A binder at this site faces a largely polar surface, where a helix lies beside an exposed β-strand. Backbone groups, charged side chains and a few hydrocarbon patches all need partners that make up for the water they lose. The target is a DUF520 family protein from the Terrabacteria group, possibly a single domain of it, and the binder is a nanobody.

Target: MADSGFDVVSKINQTELDNAINQCSRELETRFDFKNTGINISKSEEKITITSETEERAKAVLEVFKEKLVRRSVSLKSIEVGKP

Starting binder: QVQLQESGGGLVQAGGSLRLSCAASAALSSFERMGWYRQAPGKERAAAAAAGGDPFGPAADSVKGRFTISRDNAKNTVYLQMNSLKPEDTAVYYCAAQLRGYPFIIYWGQGTQVTVSS

Here is the predicted structure of the unmutated complex.
Amino acid sequence: MADSGFDVVSKINQTELDNAINQCSRELETRFDFKNTGINISKSEEKITITSETEERAKAVLEVFKEKLVRRSVSLKSIEVGKP
Amino acid sequence: QVQLQESGGGLVQAGGSLRLSCAASAALSSFERMGWYRQAPGKERAAAAAAGGDPFGPAADSVKGRFTISRDNAKNTVYLQMNSLKPEDTAVYYCAAQLRGYPFIIYWGQGTQVTVSS
């Protein structure tokens, strides 16, 4: 069974993207509902790949990441979210 | 912002050696784990060598004893020494790193091509 996940691509300020990813990682670390779900957030240049054991969990991680982007005043219209 | 840049790839004869370099934008002490991965055409990315624990996995049996990871802290650079190269080692080689304190995040370089001719 292959991992499920989403690609996120954005040309905006990469420092703010990194900050949002860091905040996302810290929240995931503290939440029981994400323990042992095979979460990985990989970043290469402007592409961020979120994967987990299931699409449902990967989607939940994506939502946390989007929340961090919004709190940092990054418009969700400025990112492109690929399909699993 | 973490950036990793691989270099040192190229064309080499079977039996030869190459040393790949991965220059990091931050001190190597800021990383919990660093490793090298490779991806051959039509295959999934697999560990080629690792420093640190299990998140990067053990090196494949096909490279054991031939590939060695090392580092130069003064230059913020991690190396992959590849010896006794075989055509099946042909792949794009990637450097990857995990920052201390961020267990879910892995940063990747752009990759460097290694081609081993028979």
């Amino acid at each position: 069974m292959a991992d499920s996940g989403f690609d996120v691509v954005s040309k905006i300020n990469q420092t703010e993207l990194d900050n949002a990813i860091n905040q996302c990682s810290r929240e995931l670390e503290t939440r029981f509902d994400f323990k042992n779900t095979g979460i990985n957030i990989s970043k290469s240049e402007e592409k961020i790949t979120i994967t987990s054991e299931t699409e449902e969990r990967a989607k939940a991680v994506l939502e946390v990441f989007k929340e961090k982007l919004v709190r940092r005043s990054v418009s969700l219209k400025s990112i492109e979210v690929g399909k699993p | 912002q973490v950036q990793l840049q691989e270099s040192g790839g190229g064309l080499v004869q079977a039996g030869g050696s190459l040393r790949l370099s991965c220059a990091a934008s931050a001190a190597l002490s800021s990383f919990e784990r660093m490793g090298w991965y490779r991806q051959a055409p039509g295959k999934e990315r697999a560990a080629a060598a690792a420093a640190g624990g299990d998140p990067f996995g053990p090196a494949a049996d096909s490279v054991k004893g031939r590939f060695t990871i090392s580092r130069d802290n003064a230059k913020n650079t991690v190396y992959l020494q590849m010896n006794s190269l075989k055509p099946e080692d042909t792949a794009v080689y990637y450097c990857a790193a995990q920052l201390r304190g961020y267990p879910f995040i892995i940063y990747w370089g752009q990759g460097t091509q290694v081609t081993v001719s028979s």

All structures and effects here come from computational prediction, not measurement. Numbering runs sequentially along each chain, without an antibody scheme.

Initially, binder residues 102 to 105 in CDR3 lie against the helix, while F104, I106 and framework W108 form backbone hydrogen bonds with target I41 and K43. Each candidate changes the binder and is compared with the reference, the best design so far.

## Candidate 1

The change is Y to K at position 102, where tyrosine packs against target N22 and R26 and hydrogen-bonds to R26. The modelled interface deteriorates sharply. No reliable pose emerges, possibly because lysine brings a positive charge next to the arginine.

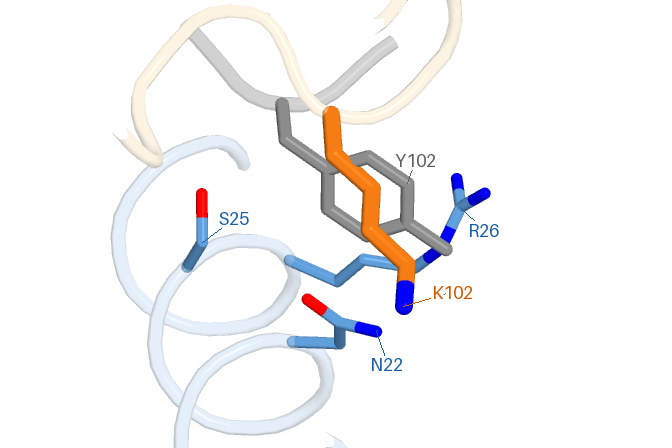
Y to K at 102, overlaid on the reference pose near target N22 and R26, with the old side chain gray, the new orange and the target blue. In every panel, a dashed line is a polar contact in that particular model; only those that persist from model to model count as bonds in the text.

## Candidate 2

G to H at position 101 accompanies Y to I at position 102. The glycine only grazes target E29; the tyrosine meets N22 and R26. The pair is computed to be unfavorable. The pose is uncertain, and neither change can be blamed individually.

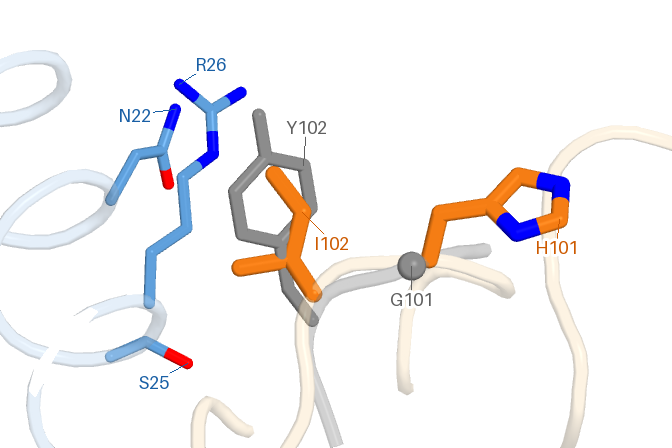
G to H at 101 and Y to I at 102, near target N22 and R26.

## Candidate 3

F to G at position 104 removes a ring lying against target S25, L28, E29 and I39. This is computed to be strongly unfavorable. The model cannot place the binder with confidence, probably because glycine leaves that patch uncovered and loosens the loop.

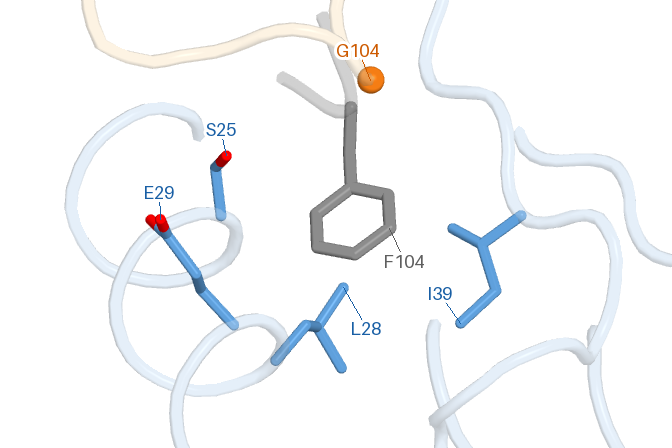
F to G at 104, overlaid on the reference pose near target L28, E29 and I39.

## Candidate 4

Y to H at position 102 puts a smaller ring in place of the one touching target N22 and R26. A large deterioration follows in the model. No dependable pose remains; histidine may be too polar for this spot.

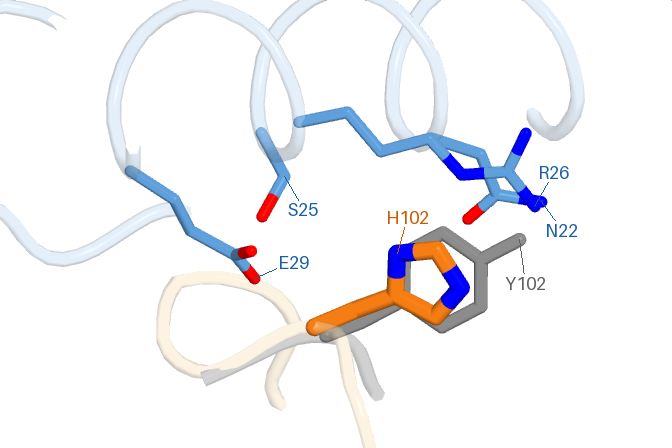
Y to H at 102, near target N22 and R26.

## Candidate 5

Here P to L at position 103 joins Y to W at position 107. Proline rests on target E29, and tyrosine on K43. The modelled interface deteriorates greatly. With the pose unresolved, lost proline rigidity and added tryptophan bulk are both possible causes.

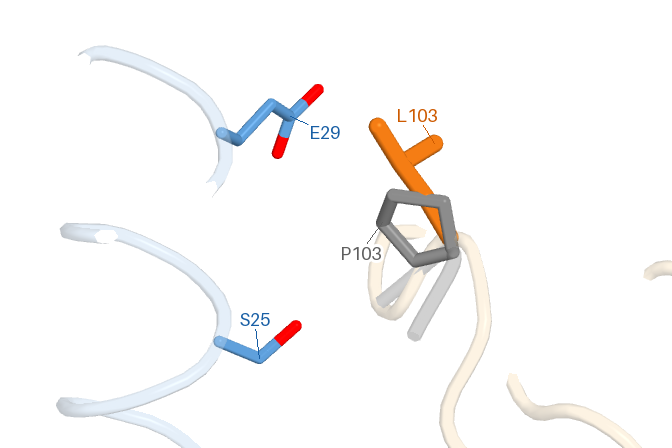
P to L at 103, overlaid on the reference pose near target S25 and E29.

## Candidate 6

The changes are F to L at position 104 and I to L at position 105. Phenylalanine covers the patch around target L28, while isoleucine touches I21 and S25. Together they are computed to be unfavorable. The pose is doubtful although both residues remain hydrophobic, suggesting that shape matters too.

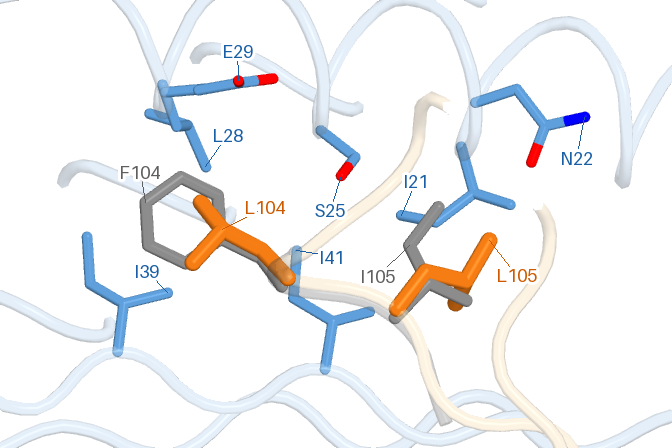
F to L at 104 and I to L at 105, near target I21, L28 and I39.

## Candidate 7

F to L at position 56, in CDR2, comes with I to F at position 106. The former has no steady target contact; the latter bonds through its backbone to target I41 and K43. The modelled interface improves, and this becomes the reference.

F106 keeps those bonds and adds packing on target N40. Binder G101 gains a backbone hydrogen bond to target R26, and binder I105 reaches N22. Since L56 still lacks steady contact, the new ring is the likelier cause, though it is not tested alone.

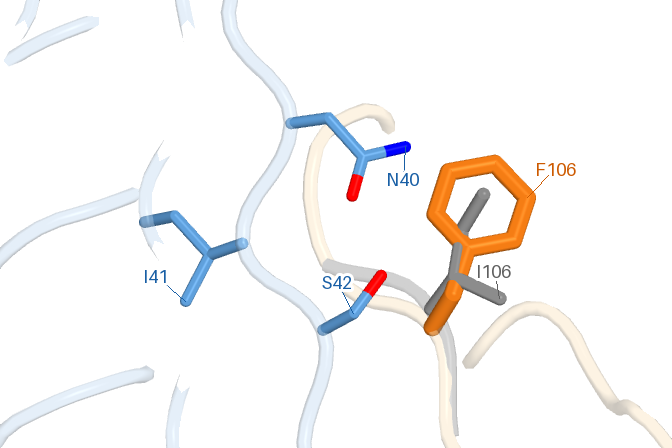
I to F at 106, near target N40, I41 and S42.

## Candidate 8

Y to F at position 107 removes a hydroxyl. In the new reference, this tyrosine packs on target D18 and K43 and hydrogen-bonds to D18. The change is computed to be highly unfavorable. No convincing pose is found, perhaps because the hydroxyl suits these charged neighbors better than a bare ring does.

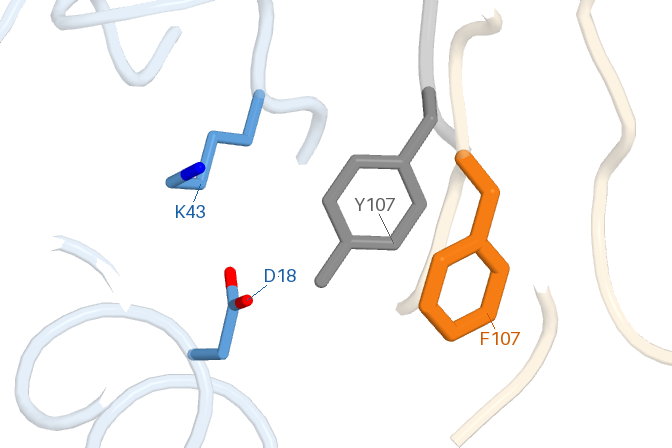
Y to F at 107, near target D18 and K43.

## Candidate 9

F to S at position 104 replaces the ring on target L28, E29 and I39 with a small polar group. The modelled interface deteriorates severely. The binder's placement is unreliable, consistent with a need for hydrophobic bulk here.

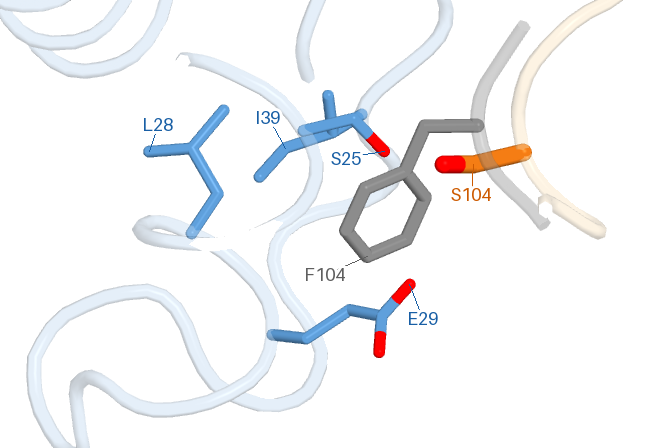
F to S at 104, overlaid on the reference pose near target L28, E29 and I39.

## Candidate 10

I to V at position 105 trims one carbon from a side chain touching target I21, N22 and S25. This is computed to be favorable, and valine enters the reference. It packs only on I21, so added contact does not explain the gain. A smaller, still β-branched residue may simply fit more easily.

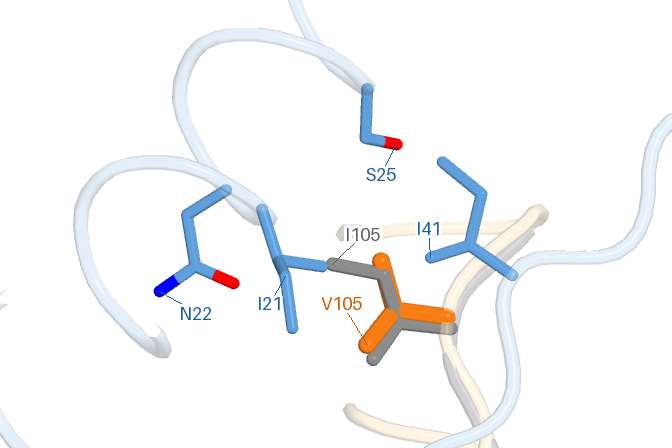
I to V at 105, near target I21, N22 and S25.

## Candidate 11

Y to Q at position 102 is paired with V to E at position 105. The old residues contact target N22 and R26, and target I21, respectively. The computed effect is very unfavorable. No pose is trustworthy; a charge against I21 could be costly, but the glutamine may also contribute.

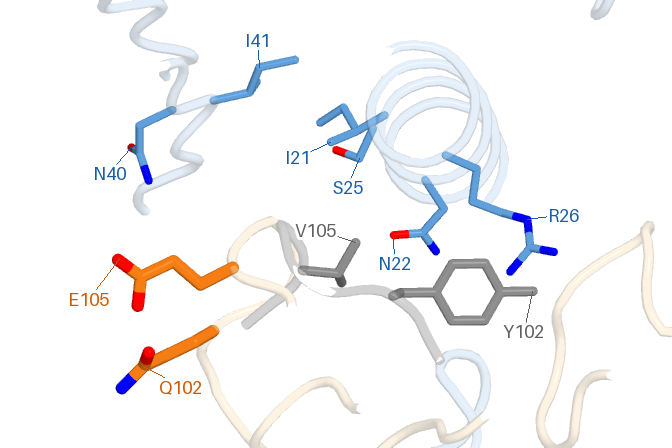
Y to Q at 102 and V to E at 105, near target I21, N22 and R26.

## Candidate 12

Two rings grow: Y to W at position 102, beside target N22 and R26, and F to W at position 104, on target L28, E29 and I39. The modelled interface deteriorates markedly. The pose becomes uncertain, and crowding at either position might be responsible.

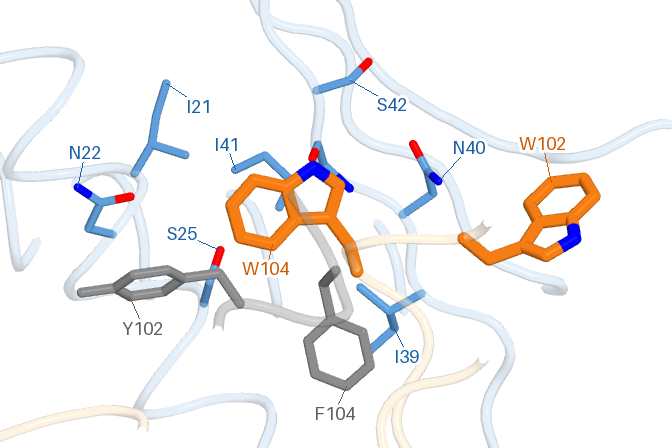
Y to W at 102 and F to W at 104, near target N22, S25 and I39.

## Candidate 13

This candidate combines F to Y at position 104 with Y to N at position 107. These rings cover the target's L28 patch and its D18 and K43, respectively. The combination is computed to be strongly unfavorable. Without a credible pose, the added hydroxyl and the lost ring remain equally suspect.

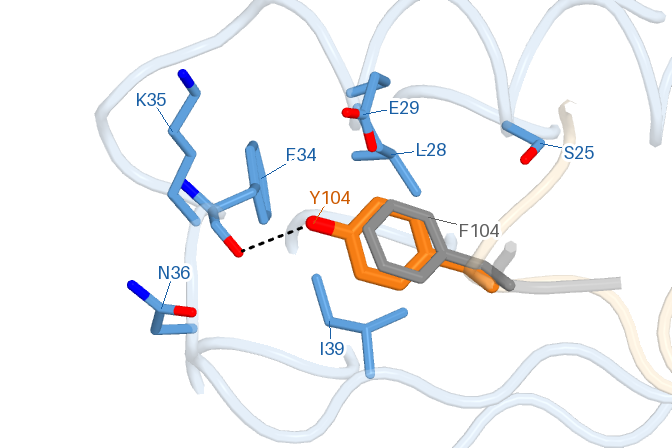
F to Y at 104, near target L28, E29 and I39.

## Candidate 14

F to N at position 104 and F to T at position 106 replace the rings on the target's L28 patch and N40. The modelled interface deteriorates by a wide margin.

The backbone bonds to target I41 and K43 survive. N104 hydrogen-bonds to target E29 and still touches I39, while T106 hydrogen-bonds to N40. However, packing on L28 disappears, as do bonds from binder Y107 to target D18 and binder W108 to target S44. The new polar contacts apparently cannot repay these losses.

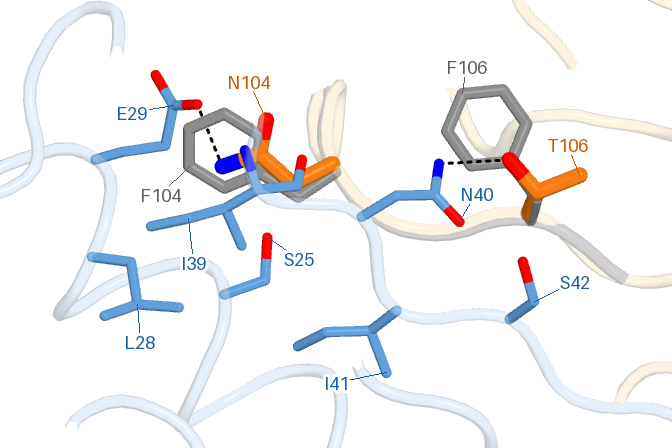
F to N at 104 and F to T at 106, near target L28, E29 and N40.

## Candidate 15

Y to D at position 102 offers a negative charge where tyrosine meets target N22 and R26. It is computed to be highly unfavorable. No firm pose supports a salt bridge to R26. Since lysine and histidine also fare badly, lost nonpolar surface may matter more than the sign of the charge.

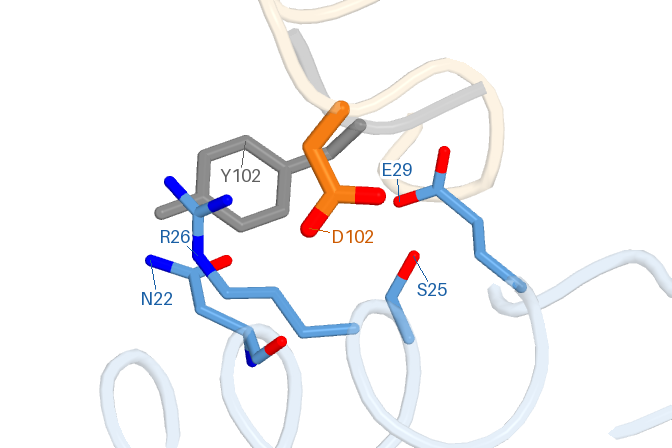
Y to D at 102, overlaid on the reference pose near target N22 and R26.

## Candidate 16

P to L at position 103, against target E29, now accompanies F to Y at position 106, against target N40. The modelled interface deteriorates steeply, leaving no clear pose. The leucine shared with candidate 5 casts suspicion on losing proline, without proving it.

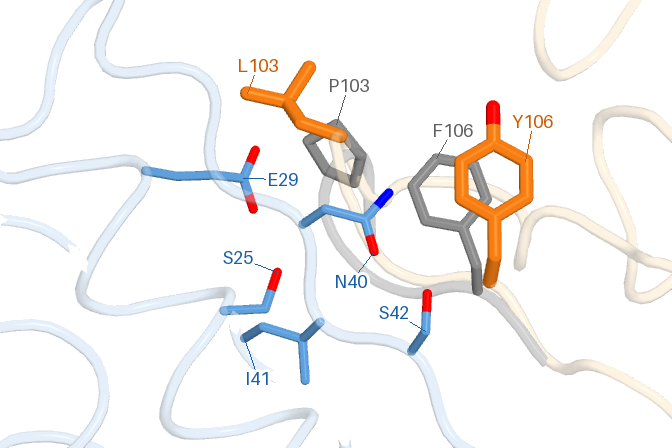
P to L at 103 and F to Y at 106, overlaid on the reference pose near target E29 and N40.

## Candidate 17

Y to V at position 102 comes with F to W at position 106. Tyrosine contacts target N22 and R26; phenylalanine packs on N40. The modelled interface improves, and both changes pass into the reference.

V102 touches only target N22, and W106 retains just the backbone bonds. Binder P103 gains a backbone hydrogen bond to target S25, and binder V105 adds packing on I41, while the Y107 bond to target D18 and the W108 bond to target S44 vanish. The loop may be settling differently, but neither change can be credited alone.

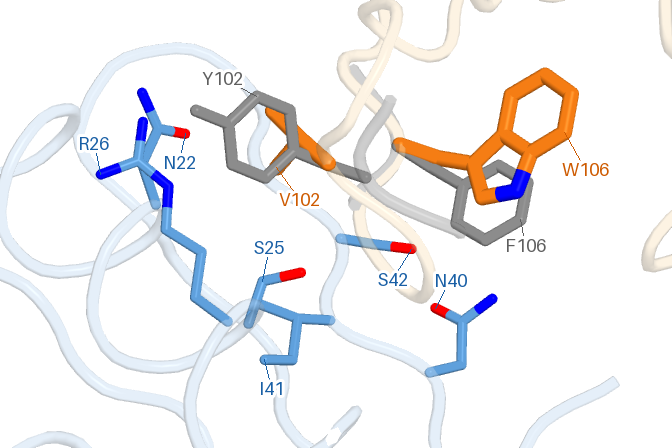
Y to V at 102 and F to W at 106, near target N22, R26 and N40.

## Candidate 18

F to S at position 104 is joined by W to E at position 106. The phenylalanine covers the target's L28 patch, and the tryptophan's backbone pairs with target I41 and K43. The result is computed to be very unfavorable. The pose is unresolved; serine is already damaging alone, so little is learned about glutamate.

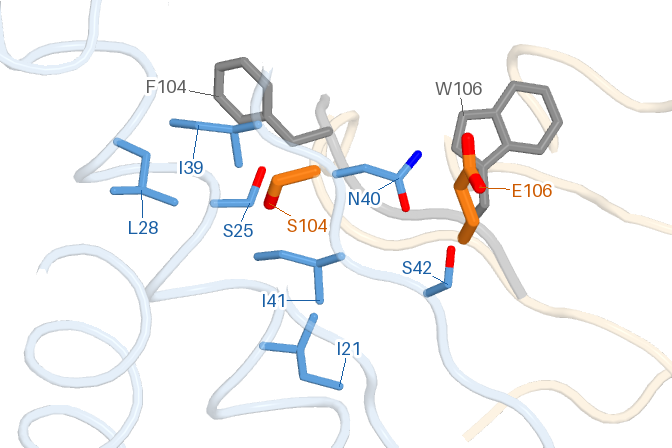
F to S at 104 and W to E at 106, overlaid on the reference pose near target L28, I39 and N40.

## Candidate 19

Y to S at position 107 removes the ring packed on target D18 and K43. The modelled interface deteriorates greatly. Serine scarcely reaches K43, and binder V2 loses its backbone bond to target D18, although binder Q1 gains contacts with D18 and N22. A hydroxyl without the ring seems insufficient.

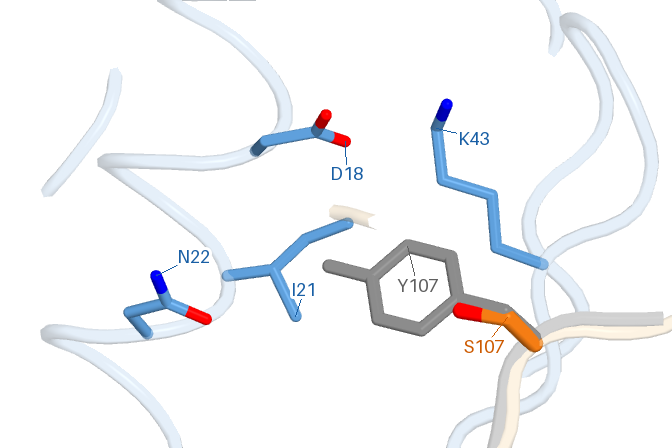
Y to S at 107, near target D18 and K43.

## What the predictions favor

Candidate 17 is the best design overall, carrying L56, V102, V105 and W106. Its predicted interface is confident and far better than the starting one.

Final binder: QVQLQESGGGLVQAGGSLRLSCAASAALSSFERMGWYRQAPGKERAAAAAAGGDPLGPAADSVKGRFTISRDNAKNTVYLQMNSLKPEDTAVYYCAAQLRGVPFVWYWGQGTQVTVSS

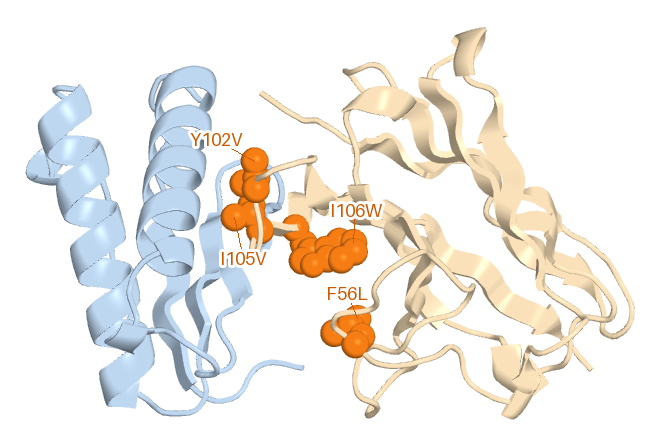
The final complex, with the target pale blue, the binder pale orange and side chains that differ from the start as orange spheres.

The predictions favor backbone pairing from binder positions 104, 106 and 108 to target I41 and K43, flanked by hydrogen bonds from framework W108 and Q110 to target S42 and E45. Around this pairing, they favor phenylalanine at 104 on target L28, E29 and I39, valine at 105 on I21 and I41, and tyrosine at 107 across D18 and K43. Proline at 103 is worth keeping, though never tested alone. Position 106 accommodates phenylalanine or tryptophan, and 102 accommodates tyrosine or, alongside W106, valine.

The changes to avoid, by these predictions, are histidine or a charge at 102, a small or polar residue at 104, and loss of either ring or hydroxyl at 107. Polar as this target surface is, trading well-fitted packing for extra hydrogen bonds is not expected to help.